Engineer: The target is PhnG, a protein of the bacterial phosphonate C-P lyase system. Its binding site spans the face and edge of a beta sheet, along with neighboring helices.

Target sequence: MYTVDSTKILINMNLEKLEKIYSMIKDTSSISIIKEPNLATVMVRANESVKNTTFNLGEILVTECSVKVDESLGYGIVSENNNKKAIYLAVIDAVLHSNNSKFDELKNYINKSVYEENLRYEQEIIDEFSLINKTKVQFNTMD

Starting minibinder sequence: PPISPEERDARKRKFRQEIYIVAQFSPLDAEAAVRELDKQDEISPNTLTVTVGGEEWEYEDVN

A model of the two together, with the target as the first chain:
């Protein structure tokens, strides 16, 4: 069974879509903030083990927070200064990883939204690639 | 002392999100990195190392 990684898609959803999902969760659940939204830095390095060379990606500024939805913990992080988006992602993360069956229909809605957003994302990549390489289609090697 | 399974899962979910953020700014194969993350039994609260395609990727949270 194929499962789309919701994290990949959710971090790229626009705020309006995330807010709609958040509102559905808020209507049926208790949401509390465990760690307030705050600016933080993620430092990243890449080391090529064969040639022993290092690429420093540097520091990525993020907004991060954590929340609790009923009994479920959630974590949200975005690469922009956006407290609301971080909260929305954290709340959705908590629901998606909850074992409470009351969320089953909401999880289905979220997963459907993720699936539809992924189709749009993939179509955008295909359109960009098609503009560059009109004589060939190479879906499995577009990088 | 060992961390609870719940805290381990939370740390993995945090780093999963960081991996996908980094992949927006790099050639990182995020899905491969997540698979390597999922294999790890011990997860630090603020650092992660995963090896993807012969490259070692190191993450460090700094506040």
């Amino acid at each position: 069974m194929y499962t789309v990684d919701s994290t990949k898609i959710l971090i790229n959803m626009n705020l309006e879509k995330l807010e709609k999902i958040y509102s559905m969760i808020k209507d049926t659940s208790s949401i509390s903030i465990i760690k307030e939204p705050n600016l933080a830095t993620v430092m990243v390095r890449a080391n090529e083990s064969v040639k022993n060379t290092t690429f420093n990606l540097g520091e990525i500024l993020v907004t991060e927070c954590s929340v609790k939805v009923d009994e479920s913990l959630g974590y949200g992080i975005v690469s922009e200064n956006n407290n609301k988006k971080a909260i929305y992602l954290a709340v959705i993360d908590a629901v998606l990883h909850s074992n409470n069956s009351k969320f089953d229909e909401l999880k289905n809605y979220i997963n459907k939204s993720v699936y539809e957003e992924n189709l749009r994302y993939e179509q955008e990549i295909i359109d960009e690639f098609s503009l560059i390489n009109k004589t060939k289609v190479q879906f499995n090697t577009m990088d | 002392p060992p961390i609870s399974p719940e805290e381990r899962d939370a740390r993995k979910r945090k780093f999963r999100q960081e991996i996908y953020i980094v992949a927006q700014f790099s050639p990182l194969d995020a899905e491969a990195a997540v698979r390597e993350l999922d294999k790890q039994d011990e997860i630090s609260p603020n650092t992660l190392t995963v090896t993807v395609g012969g490259e070692e990727w190191e993450y460090e949270d700094v506040n």

How do they fit together?

Analyst: Every structure and binding outcome here is computed, and none is measured. The binder's first helix lies across target Thr7, Tyr75 and Ile77, while its second strand pairs with the target strand running from Thr41 to Asn47. Each candidate is compared with the working design, the best so far, and only an improvement is carried forward.

Engineer: After I21D, how well does the binder bind?

Analyst: Far less well, by prediction. Binder Ile21, in the first helix, rests against target Ile77 and Val78. With aspartate, no reliable bound arrangement emerges, probably because burying a charge against these hydrophobic residues is costly.

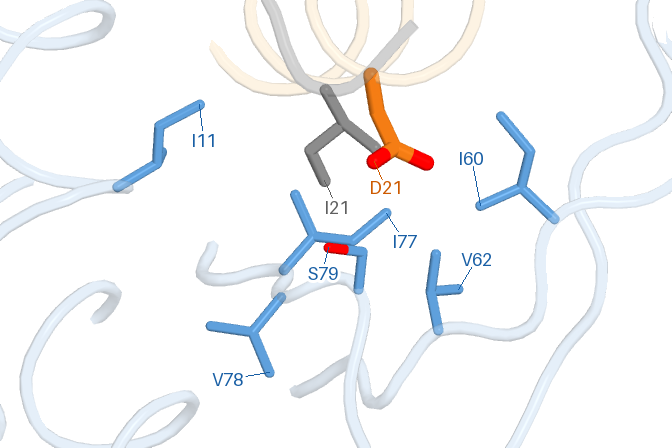
I21D laid onto the earlier pose, with the old side chain gray, the new one orange, and target residues including Ile77 and Val78 blue. Each close-up shows one of several predicted models, with close polar atoms joined by dashes; the description keeps to bonds found in a majority of the models.

Engineer: Is R13K an upgrade over the working design?

Analyst: No, it's a predicted downgrade. Binder Arg13, in the same helix, hydrogen-bonds to the backbone of target Leu73, forms a salt bridge with Asp93 and touches His97. Lysine keeps all of these, so the contacts don't explain the loss.

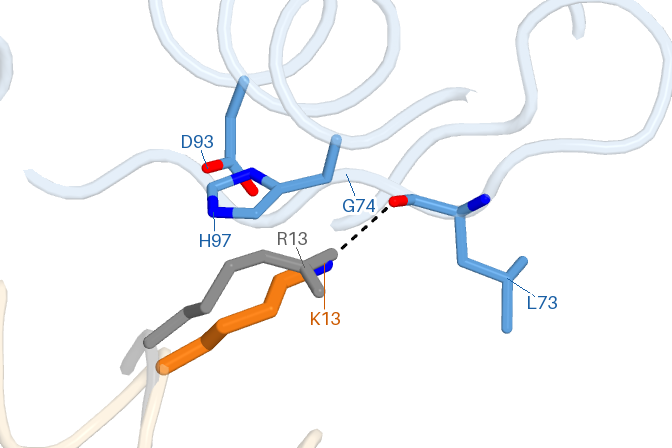
R13K beside target Leu73, Asp93 and His97.

Engineer: Determine whether binding rises after K14S.

Analyst: No, predicted binding falls. Serine still touches target Tyr75 from the first helix, as lysine does, but the surroundings change. Binder Gln17 loses its Tyr75 contact, and binder Glu18 approaches the similarly charged target Glu64. That may outweigh new contacts from binder Ala10 to target Tyr75 and binder Arg13 to target His97.

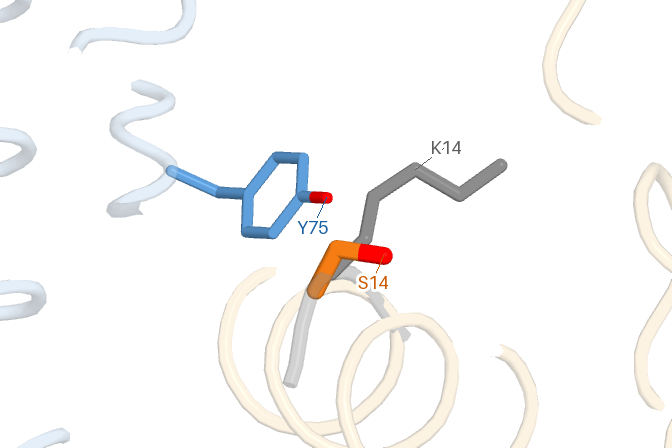
K14S beside target Tyr75.

Engineer: How does N63T alter the interaction?

Analyst: It leaves the modelled interaction about the same. The binder's last residue only grazes target Ala40, and threonine adds just a glancing contact with target Glu64, so little seems to depend on it.

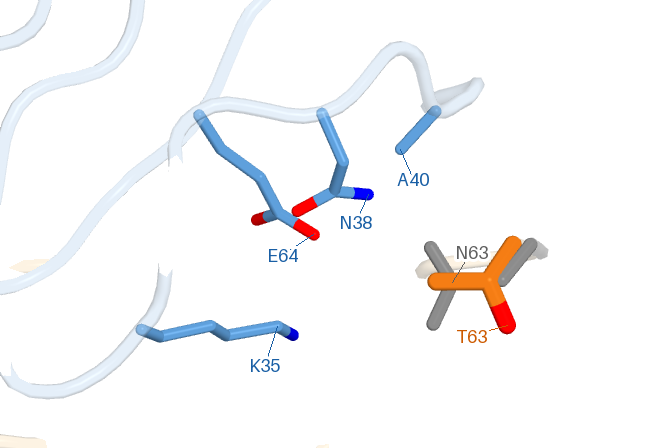
N63T near target Ala40 and Glu64.

Engineer: Does the E58L candidate lose or gain affinity?

Analyst: Neither, by prediction. In the second strand, binder Glu58 has a salt bridge with target Arg45 and a hydrogen bond to target Asn47. Leucine loses these but lies against Arg45, which may compensate, and the backbone pairing survives.

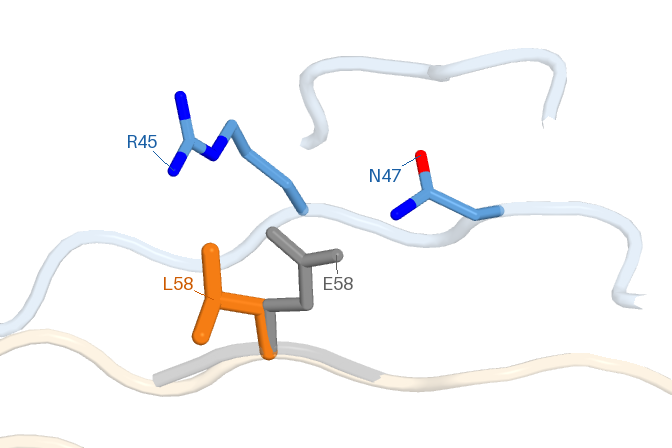
E58L beside target Arg45 and Asn47.

Engineer: Does A10F make this a weaker binder?

Analyst: No, it is predicted to be stronger. Binder Ala10, in the first helix, makes no lasting target contact. Phenylalanine reaches target Leu73, Gly74 and Tyr75, probably burying surface that a methyl group leaves exposed. A10F enters the working design.

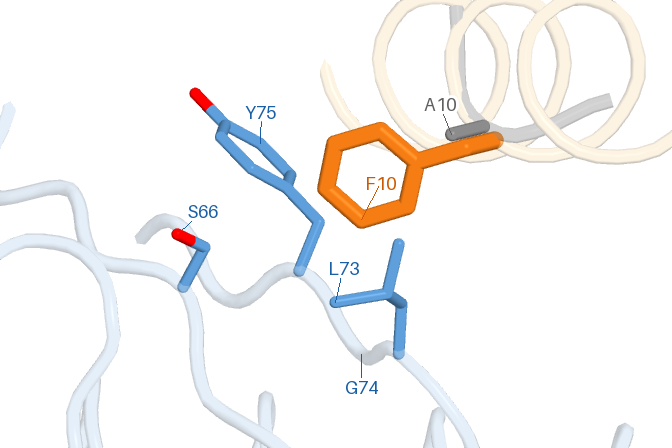
A10F beside target Leu73, Gly74 and Tyr75.

Engineer: How well does it bind after R16Y+E60R?

Analyst: Less well than before, by prediction. In the helix, binder Arg16 forms a salt bridge with target Asp5 and leans on Thr7, whereas tyrosine only brushes Thr7. In the strand, binder Arg60 keeps the backbone bond to target Met43. The lost salt bridge is a plausible cause, but neither substitution is tested alone.

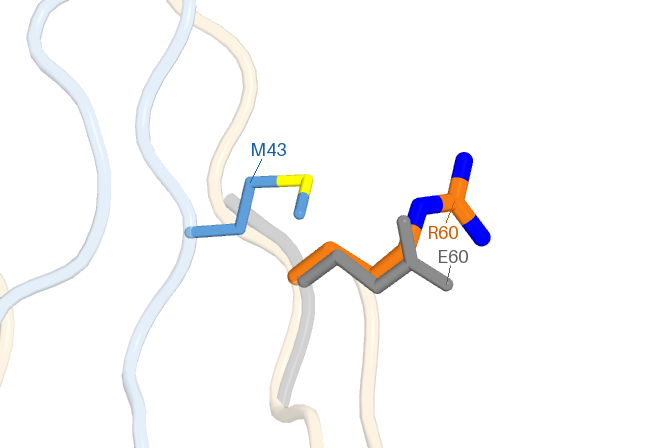
E60R beside target Met43.

Engineer: Is E56D an upgrade?

Analyst: No, the predictions make it a sideways move. This binder strand position keeps its backbone bond to target Asn47. Aspartate adds a hydrogen bond to target Ser49, and binder Glu60 gains a salt bridge with target Arg45. Such polar contacts may earn little because water competes for them.

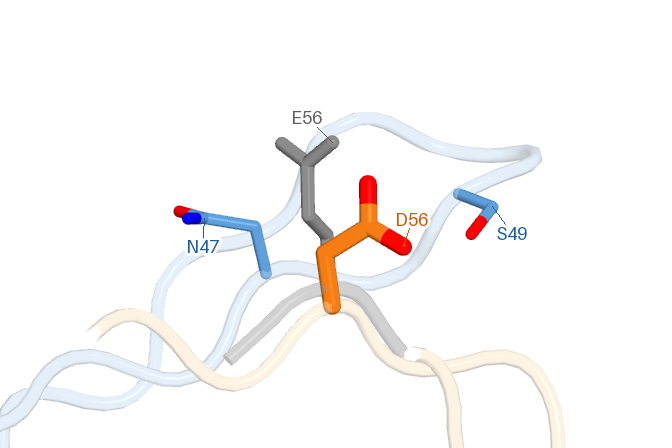
E56D beside target Asn47 and Ser49.

Engineer: Does binding rise after R16P+E31H?

Analyst: No, predicted binding falls sharply, with no dependable placement of the binder. The substitutions remove the side chains that bridge binder Arg16 to target Asp5 and binder Glu31, in the second helix, to target Lys8. Proline also lacks the amide hydrogen that helices rely on and may distort the first helix. These effects can't be separated here.

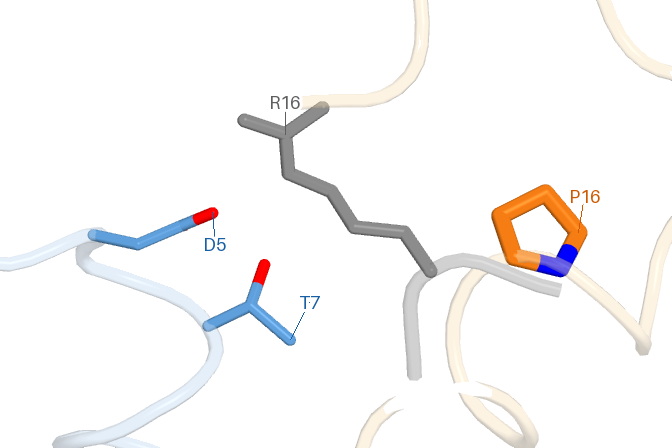
R16P laid onto the earlier pose, beside target Asp5 and Thr7.

Engineer: State how Q17V+F25W alters the interaction.

Analyst: The modelled interaction is diminished. Both sit in the first helix. Binder Gln17 hydrogen-bonds to the backbone of target Tyr75 and Ile77, which a valine side chain cannot do, though it still touches target Thr7 and Ile77. Binder Phe25 fits against target Leu57, Ile60 and Ser79, while the bulkier tryptophan only skims Leu57 and Ser79. Either change could be responsible.

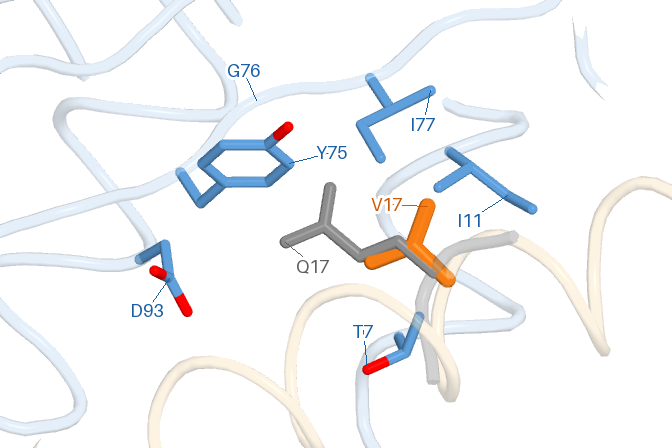
Q17V among target Thr7, Tyr75 and Ile77.

Engineer: Does F10R lose or gain affinity relative to the working design?

Analyst: It loses predicted affinity. Arginine keeps the contact with target Leu73 but gives up Gly74 and Tyr75. A flexible, charged side chain seems to cover this patch less well than a nonpolar one.

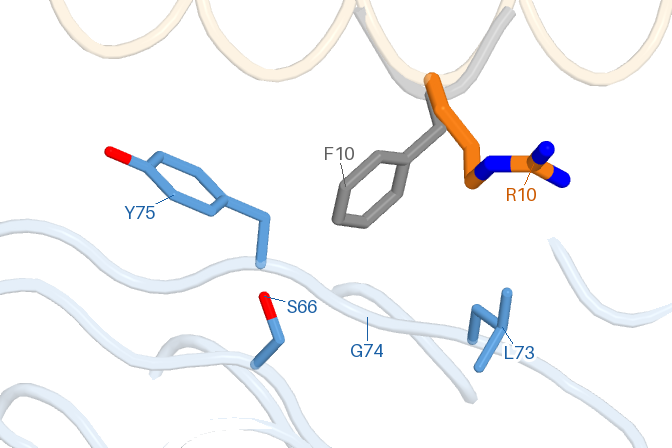
F10R near target Leu73, Gly74 and Tyr75.

Engineer: Does W57P make the binder weaker?

Analyst: Yes, it is predicted to be weaker. Binder Trp57 lies against target Val44, Ala46 and Phe55, while proline holds no consistent contact. The binder shifts, and its Glu56 and Glu58 lose their backbone bonds to target Asn47 and Arg45. Proline probably disrupts the strand as well as removing a large hydrophobic surface.

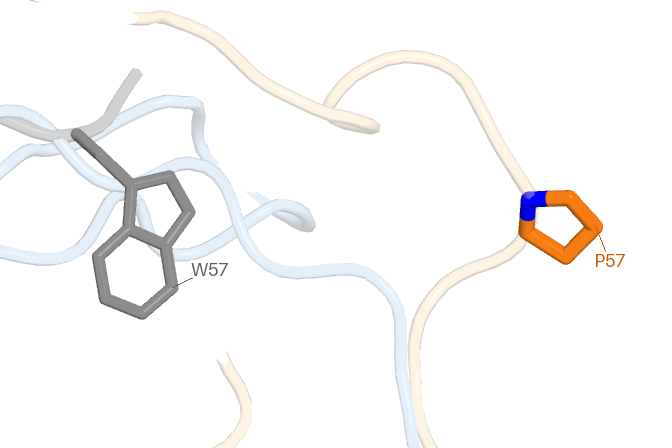
W57P, with the old binder laid onto the new pose.

Engineer: After Y59L, how well does it bind?

Analyst: Better than before, by prediction. Binder Tyr59, in the second strand, contacts target Val44, whereas leucine contacts target Val42. A smaller aliphatic side chain may fit this nonpolar surface more comfortably, though the exchange alone doesn't establish why. The working design now carries A10F+Y59L.

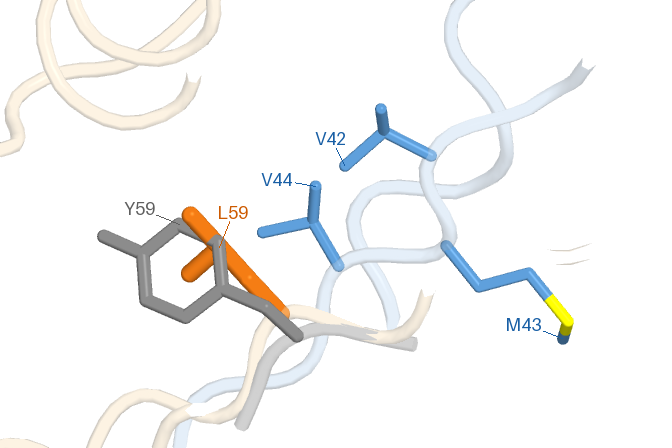
Y59L beside target Val42, Met43 and Val44.

Engineer: Is F10Y+E56L an upgrade?

Analyst: No, it's a sideways move in computed binding. Binder Tyr10 covers target Leu73, Gly74 and Tyr75 just as phenylalanine does. Binder Leu56 keeps the backbone bond to target Asn47 and also rests against that residue. Binder Glu18 and Asp61 come near the like charge of target Glu64, so small effects could be cancelling.

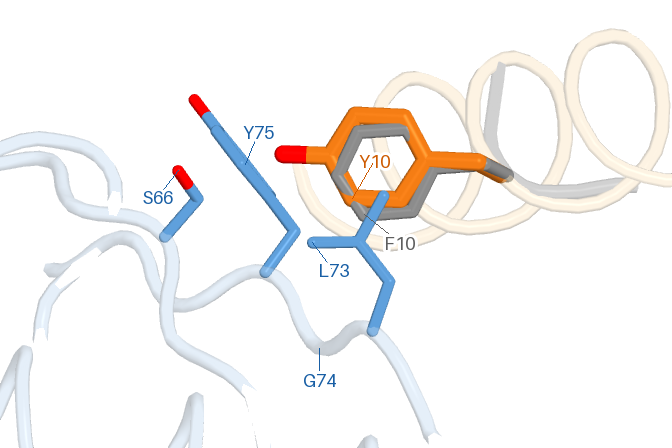
F10Y beside target Leu73, Gly74 and Tyr75.

Engineer: Determine whether binding rises after Q17V alone.

Analyst: No, it is predicted to fall. The hydrogen bonds to the backbone of target Tyr75 and Ile77 disappear again, and binder Glu31 loses its salt bridge with target Lys8. So Q17V is unfavorable even without F25W, probably because those backbone groups need a polar partner.

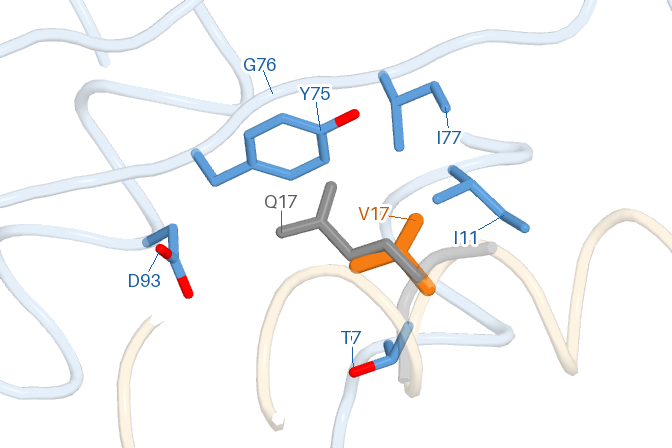
Q17V beside target Tyr75, Gly76 and Ile77.

Engineer: How does E18V+S26F alter the interaction?

Analyst: The modelled interaction is enhanced. Binder Ser26, in the loop after the first helix, scarcely reaches target Leu57, but phenylalanine settles against target Val44, Leu57, Gly58 and Ile60. In the helix, binder Glu18 contacts target Val42. Valine only grazes Val42 and Ile77, yet removes a charge that approaches target Glu64 in some candidates. Binder Leu59 also moves from target Val42 to Val44. Hydrophobic burial and charge removal could each help, and neither is isolated. Both substitutions join the working design.

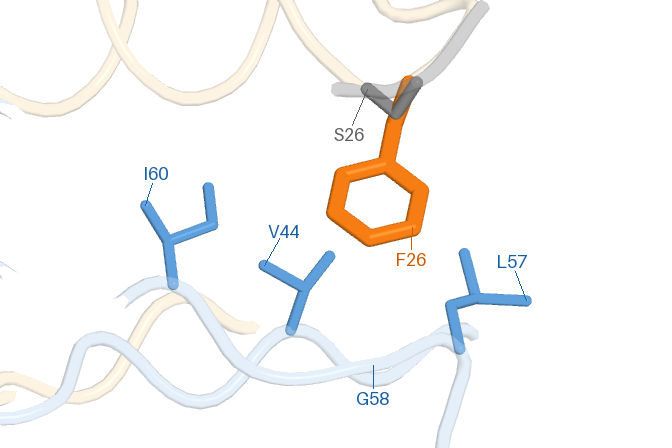
S26F among target Val44, Leu57, Gly58 and Ile60.

Engineer: Does E56R+E58H lose or gain affinity?

Analyst: Neither gain nor loss is predicted. Binder Arg56 adds a hydrogen bond to target Asn52, while binder His58 trades the salt bridge with target Arg45 for a hydrogen bond to target Asn47. Both keep their backbone pairing, which seems to matter more than these side chains.

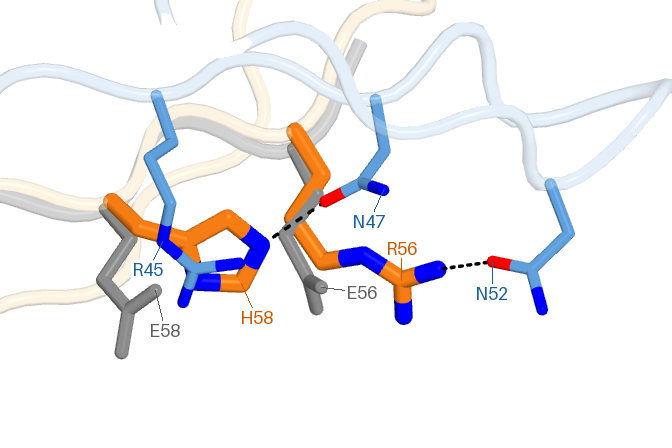
E56R+E58H beside target Arg45, Asn47 and Asn52.

Engineer: Does F10L make this a weaker binder?

Analyst: No, predicted binding is essentially unchanged. Leucine still covers target Leu73 and Gly74, though it misses Tyr75. A sizeable hydrophobic side chain appears sufficient even without a ring. The working design keeps Phe10.

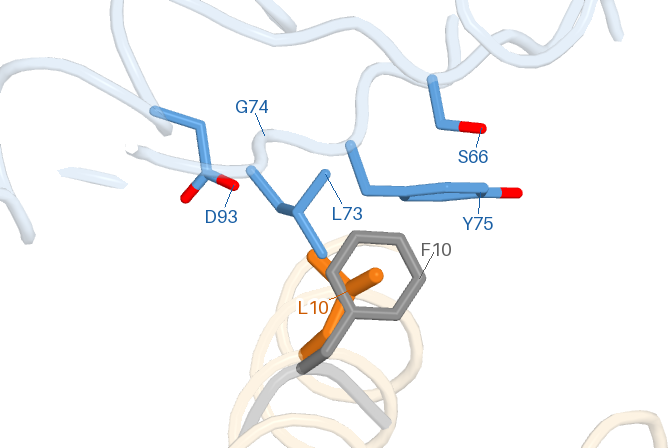
F10L near target Leu73, Gly74 and Tyr75.

Engineer: Which candidate is best overall?

Analyst: The one carrying A10F+E18V+S26F+Y59L. It is predicted to bind far better than the start, with a confidently modelled interface.

Its sequence: PPISPEERDFRKRKFRQVIYIVAQFFPLDAEAAVRELDKQDEISPNTLTVTVGGEEWELEDVN

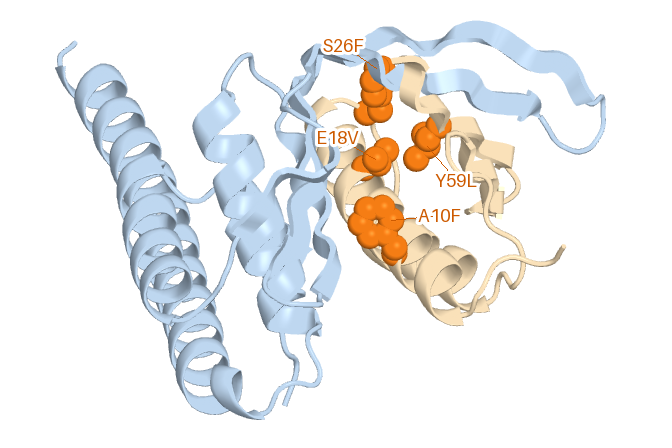
The whole final complex, with the target pale blue, the binder pale orange, and the side chains changed by A10F+E18V+S26F+Y59L as orange spheres.

Engineer: What does this target want from a binder?

Analyst: The predictions favor hydrophobic coverage of the sheet. That means a sizeable nonpolar or aromatic side chain at binder position 10, over target Leu73 and Gly74, and binder Ile21 against target Ile77 and Val78. The best candidate also places its Phe25 and Phe26 by target Ile60, and its Trp57 and Leu59 by target Val44, though Phe26 is supported only together with Val18.

Among the polar positions, they favor binder Gln17 for bonding to the target backbone, arginine over lysine at 13, and lysine over serine at 14. The salt bridges from binder Arg16 and Glu31 to target Asp5 and Lys8 look worth keeping, although that evidence comes from paired substitutions. Binder positions 56, 58 and 63 tolerate the side chains tried, with strand pairing intact.

They disfavor aspartate at binder position 21, arginine or alanine at 10, valine at 17, and proline in the pairing strand or, less certainly, the contacting helix.